User: The target is lipoate--protein ligase from Ignisphaera, possibly a single domain of it: MAIQLERTIRARGGKTVTIYMKISNCRILDIAITGDFFSYPEDAIERLERALALCASIACIELAIDTISRSAHLLGVEWEELKQYLVDMFRLGCQ

The starting binder is a nanobody: QVQLVESGGGLVQPGGSLRLSCVDSRSISSLYIPNWYRQAPGKERELVAALFNEDLTEYADSVKGRFTISRDNAKNTVYLQMRDLKPEDTAVYYCNLLDKRSSSGSPWGQGTQVTVSS

Backbone model:
């Protein structure tokens, strides 16, 4: 049975981040990361969502974030904040 | 757990090219994410490139446009093609295969030395 989680979080920079995560058997089946923060390049979040697809471990989530953060910038949320939000939601859905 | 073995390093002049290789039967599986790290003397190990799928390769800014991560399914090999090498690329390069389903990382191998002489 899949678990669907959605969280809206206010980042330290004052922007809002909404994360939707669908998880089944500790595997991310679907993910959407939205909000009023800015990403540069513009497609960085889309690429992150694609890299997170089918992750079934915290290490996979961390690799996706760590790789994309080395070539992309966020304004209004920090990469480390976003990583922690994703890891926390994954842990919740993987109980 | 078997260590990955990197090869293809060497001494090269600035502007030169090298192709690093990492052979493992798991490298062609969609369950694994091939990636390369490097470590220069006195510095922390840093991520260089990852192959999330054939359509999604990601690179550190410092190597983007010069390095290409790829694989050859017939040879069970992951490559890091390095072009326009610079002295700051001097490091030991490590191959890694991340299992999407496991919280355990693979052990680091010995790496392969790349030296770009000025």
């Amino acid at each position: 049975m899949a678990i669907q989680l959605e969280r809206t979080i206010r980042a330290r920079g004052g922007k809002t981040v909404t994360i939707y995560m669908k998880i089944s058997n500790c595997r991310i089946l679907d993910i959407a990361i939205t909000g009023d923060f800015f990403s540069y390049p513009e497609d960085a979040i889309e690429r992150l969502e694609r890299a997170l697809a089918l992750c079934a471990s915290i290490a996979c989530i961390e690799l996706a974030i760590d790789t994309i953060s080395r070539s992309a910038h966020l304004l209004g949320v920090e990469w480390e904040e976003l990583k922690q939000y994703l890891v926390d939601m994954f842990r919740l859905g993987c109980q | 757990q078997v260590q990955l073995v990197e090869s293809g390093g060497g001494l090269v002049q600035p502007g030169g090219s090298l192709r690093l290789s990492c052979v493992d039967s798991r490298s062609i599986s969609s369950l694994y994410i091939p990636n390369w790290y490097r470590q220069a003397p006195g510095k922390e190990r840093e991520l260089v490139a990852a192959l999330f799928n054939e359509d999604l390769t990601e690179y550190a800014d410092s190597v983007k446009g010069r390095f290409t991560i790829s694989r050859d399914n017939a040879k069970n090999t992951v490559y890091l093609q390095m072009r326009d090498l610079k002295p700051e690329d001097t490091a030991v390069y490590y191959c890694n295969l991340l299992d999407k389903r496991s919280s355990s990382g693979s052990p680091w191998g010995q790496g392969t030395q790349v030296t770009v002489s000025s």

Where do they meet?

Expert: The site is mostly helical. Binder I33, N35, L47, F52 and L98 gather around target L63. Binder E58 and E46 form salt bridges with target R47 and R70, respectively, and the backbone of K100 in CDR3 pairs with a target loop at A56 and S57. Numbering is sequential along each chain, with no antibody scheme. Every structure and outcome here is computed, not measured.

User: What does L98K in CDR3 do?

Expert: L98K is predicted to be damaging. Leucine rests against target A59, C60 and L63, a nonpolar patch that probably accommodates a charge poorly. The mutant has no reliable pose, so that reason is an inference. The starting sequence remains the working design.

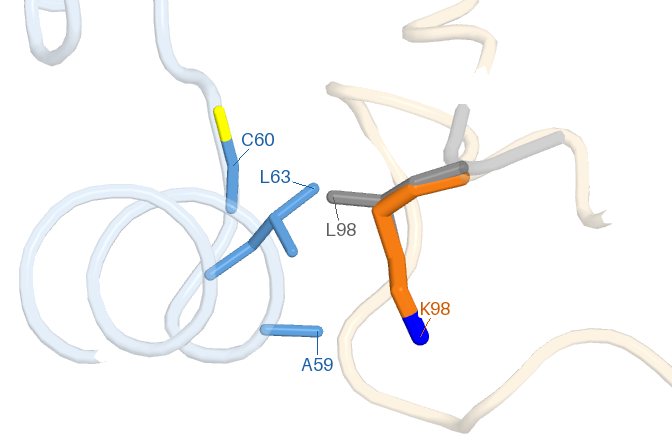
L98K beside target A59, C60 and L63, with the old side chain gray, the new one orange and target residues blue. Throughout, dashed lines are the polar contacts of just the one model drawn; only those that persist from model to model count as bonds in the text.

User: And F52S in CDR2?

Expert: This change is predicted to be severely damaging. The phenylalanine ring spans target A51, L63, A64 and T67. Serine cannot be placed with confidence, but so small and polar a residue would presumably leave that surface uncovered.

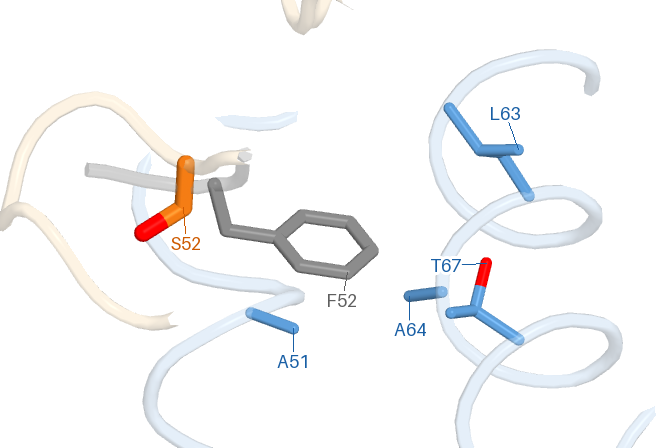
F52S laid onto the earlier design's pose, with target A51, L63, A64 and T67.

User: How does D55L+K100H fare?

Expert: The pair is predicted to be highly damaging. D55 in CDR2 only grazes target R50, while K100 hydrogen-bonds to the target loop and lies against C60. The mutant's binding mode is uncertain, and neither change can be blamed individually.

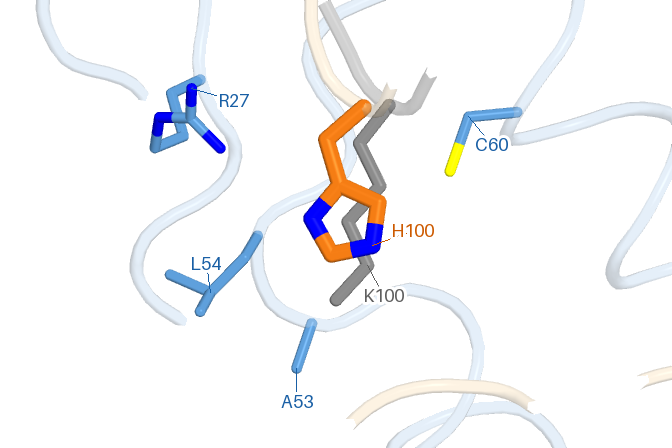
K100H with target R27, A53, L54 and C60.

User: What about Y59K, at the end of CDR2?

Expert: It is predicted to be damaging. Tyrosine hardly reaches target S71, and the lysine mutant yields no dependable pose, so the contacts do not explain the loss.

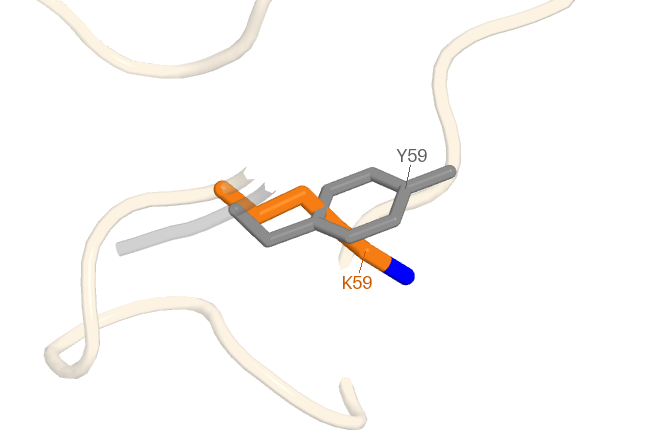
Y59K, with no target residue near enough to draw.

User: What happens with F52Q?

Expert: Glutamine here is predicted to be damaging. It is longer than serine, but its polar amide is probably a poor substitute for a ring on this largely nonpolar part of the target. Its own placement is unresolved, and F52 stays.

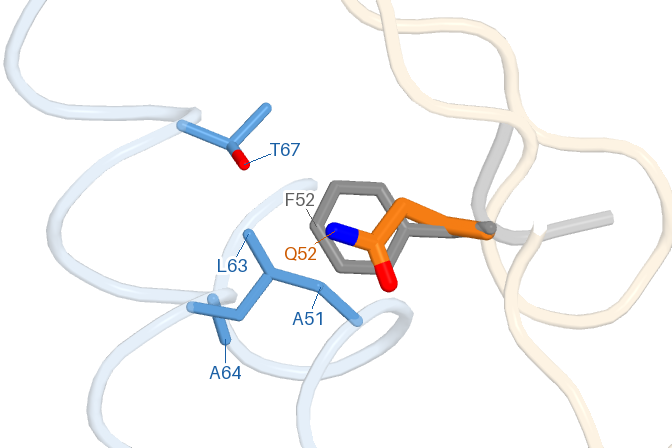
F52Q with target A51, L63, A64 and T67.

User: And K100R?

Expert: K100R is predicted to be tolerated, with no clear gain. Arginine preserves the backbone hydrogen bonds to target A56 and S57, adds a bond to the backbone of A53 and gives up packing against C60. The shared backbone pairing may be what matters most. The working design keeps lysine.

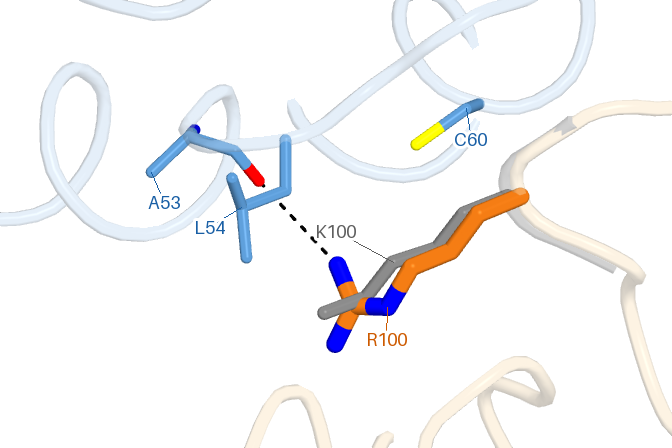
K100R with target A53, L54 and C60.

User: What comes of F52L+E58Y+K100W+R101W?

Expert: Together they are predicted to be damaging. In CDR2, the mutant gives up the F52 ring and the charge that pairs with target R47. In CDR3, bulky tryptophans replace two residues that meet target A56. With four changes and no trustworthy pose, the cause remains open.

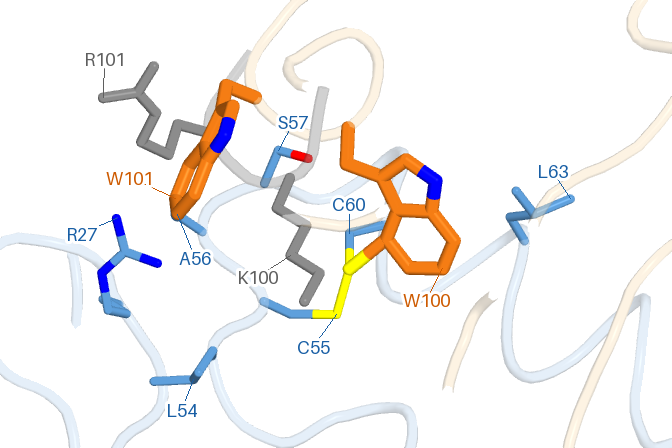
K100W+R101W with target R27, L54, C55, A56, S57, C60 and L63.

User: How about S103D in CDR3?

Expert: S103D is predicted to be strongly advantageous and enters the working design. Serine only brushes target S57 and A59. Aspartate sits against S57 and I58 and hydrogen-bonds to the backbone of I58 and A59. These two begin a target helix, where exposed amide groups suit a carboxylate, so it plausibly caps that helix. Elsewhere, binder N53 gains a bond to the backbone of target R50, and binder S102 loses one to S57.

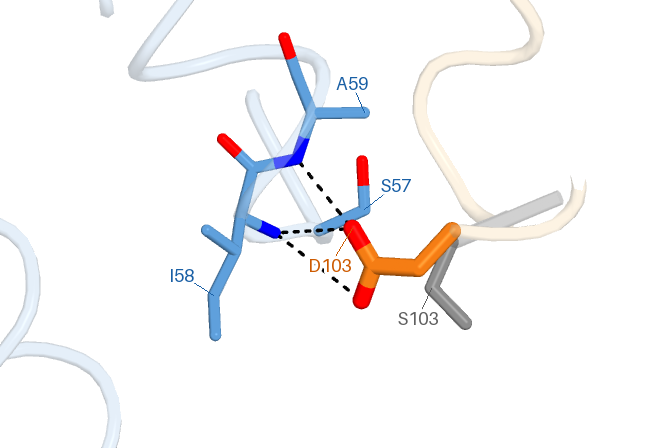
S103D with target S57, I58 and A59.

User: What does L56M+L98Q do on that background?

Expert: This mutant is predicted to be advantageous, and both changes carry forward. In CDR2, methionine keeps leucine's contacts with target R50 and A51 and also reaches R47. Glutamine retains target A59 and L63 but loses C60. Binder S102 regains its bond to target S57, while D103 stops packing there. Neither change is isolated, though position 98 seems able to hold a neutral polar residue.

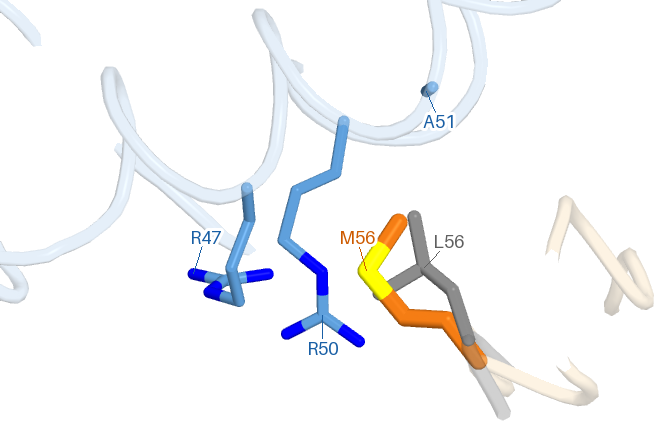
L56M with target R47, R50 and A51.

User: And the reversion D103S?

Expert: Returning to serine is predicted to be very damaging. The hydrogen bonds to the backbone of target I58 and A59 vanish, leaving only glancing contact. This supports the helix-capping interpretation, and D103 is retained.

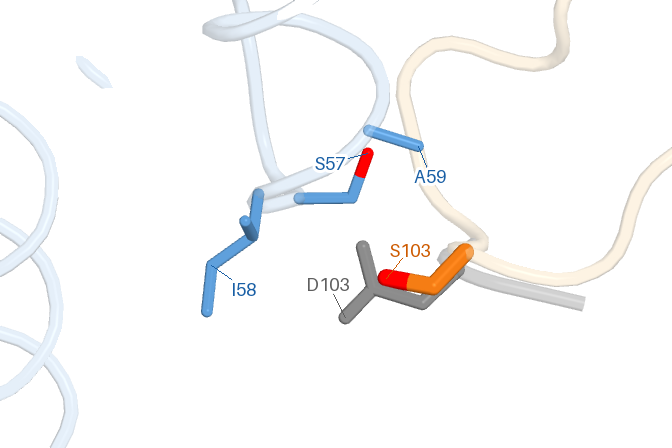
D103S with target S57, I58 and A59.

User: What is the effect of T57P in CDR2?

Expert: T57P is predicted to be advantageous and joins the working design. Neither residue touches the target consistently, and binder M56 loses contact with target R47, so contacts do not account for the gain. Proline may stiffen CDR2 in a useful shape.

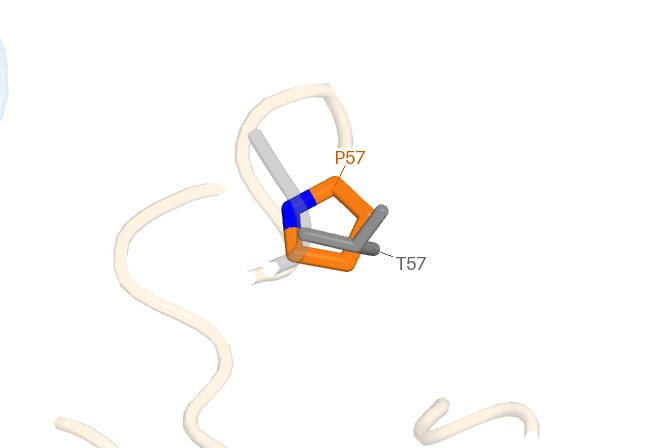
T57P, with no target residue within drawing range.

User: What about R101S in CDR3?

Expert: It is predicted to be tolerated, leaving things about level. Arginine leans on target A56 but sits near the like charge of target R27. Serine hydrogen-bonds to R27 instead, and binder M56 reaches R47 again. Lost packing may offset the relief from repulsion. The working design is unchanged.

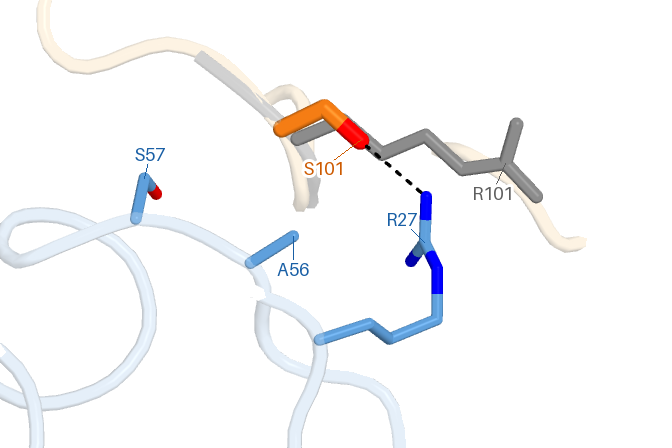
R101S with target R27, A56 and S57.

User: And F52L by itself?

Expert: Alone, F52L is predicted to be severely damaging. Leucine keeps target A51, A64 and T67 but trades L63 for I68, while binder N53 and M56 pick up target A51 and R47, respectively. Alongside the serine and glutamine results, this suggests that the site favors a broad aromatic ring, and that hydrophobicity alone is insufficient.

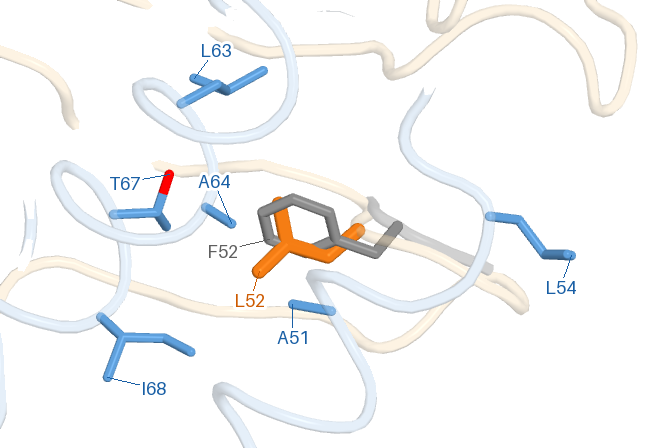
F52L with target A51, L54, L63, A64, T67 and I68.

User: How does I33F in CDR1 turn out?

Expert: The change is predicted to be highly damaging, so I33 stays. Phenylalanine keeps isoleucine's contact with target L63 and adds C60, while binder K64 comes near the like charge of target R47. The larger ring may shift how the nanobody sits, so extra contact need not mean a better fit.

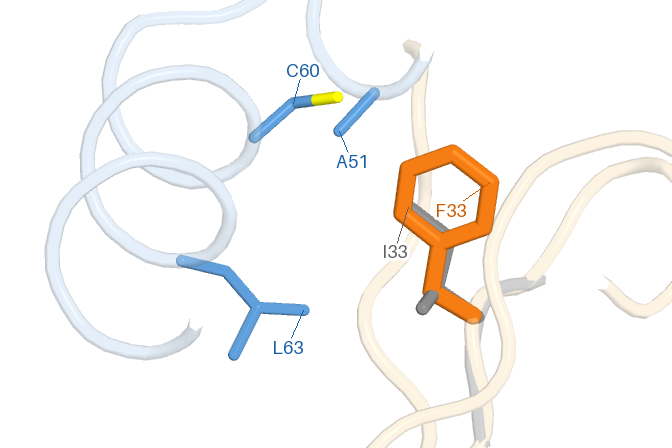
I33F with target A51, C60 and L63.

User: What does N53S+M56F+D99S+R101S give?

Expert: The combination is predicted to be advantageous and becomes the working design. F56 covers target R47 as well as methionine's partners, R50 and A51. Binder positions 53 and 99 stay marginal to the interface. S101 removes the charge near target R27 and only skims A56 and S57. Binder F52 exchanges target L63 for L54. The new ring may contribute, but no change can take sole credit, and R101S alone is about neutral.

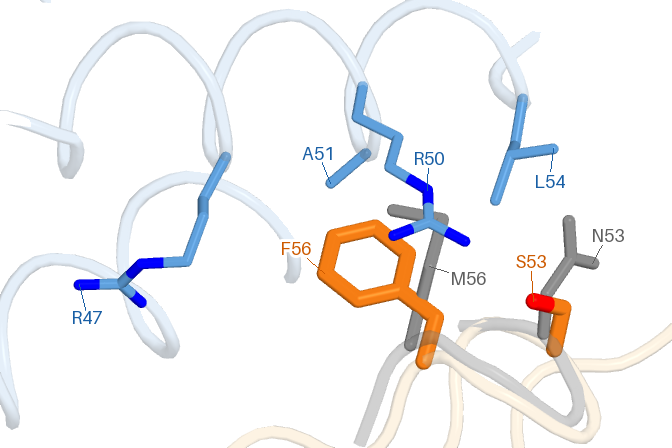
M56F+N53S with target R47, R50, A51 and L54.

User: And Y59S?

Expert: Y59S is predicted to be tolerated, making little difference, and is not adopted. Both residues scarcely touch target S71. The ring seems dispensable here, so the Y59K result may reflect lysine itself, although the backgrounds differ.

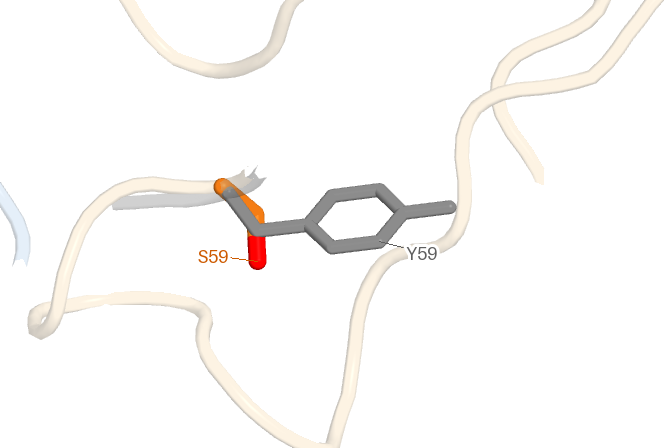
Y59S, with no target residue close enough to show.

User: Which design is best overall?

Expert: It carries N53S+L56F+T57P+L98Q+D99S+R101S+S103D and is predicted to be far better than the start, with a confidently modelled interface: QVQLVESGGGLVQPGGSLRLSCVDSRSISSLYIPNWYRQAPGKERELVAALFSEDFPEYADSVKGRFTISRDNAKNTVYLQMRDLKPEDTAVYYCNLQSKSSDSGSPWGQGTQVTVSS

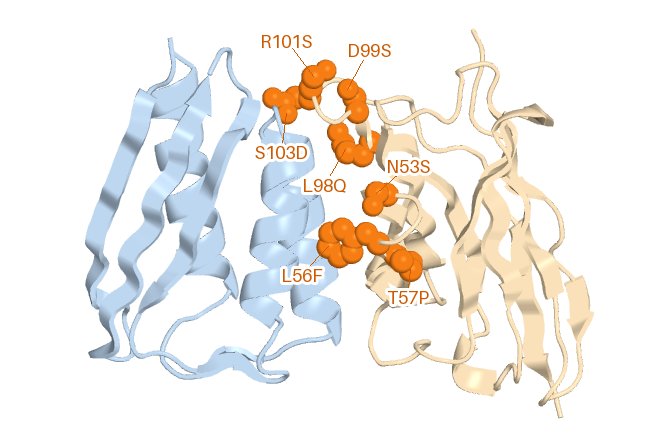
The final complex, with the target pale blue, the binder pale orange and side chains that differ from the start as orange spheres.

User: What does this target want from a binder?

Expert: The predictions most clearly favor aspartate at binder position 103, bonding to the start of the target helix at I58 and A59, and phenylalanine at 52, lying across target A51, L54, A64 and T67. They also favor a large nonpolar residue at 56 and proline at 57, though the evidence for 56 comes only from combined changes. Lysine or arginine at 100 preserves the backbone pairing with the target loop.

Binder I33, N35, L47 and a neutral residue at 98 surround target L63. Binder E46, D55 and E58 form modelled salt bridges with target R70, R50 and R47, respectively, although none of these acids is tested alone.

The predictions argue against smaller or polar replacements for F52, a bulky ring at 33, lysine at 59 or 98, and losing the carboxylate at 103.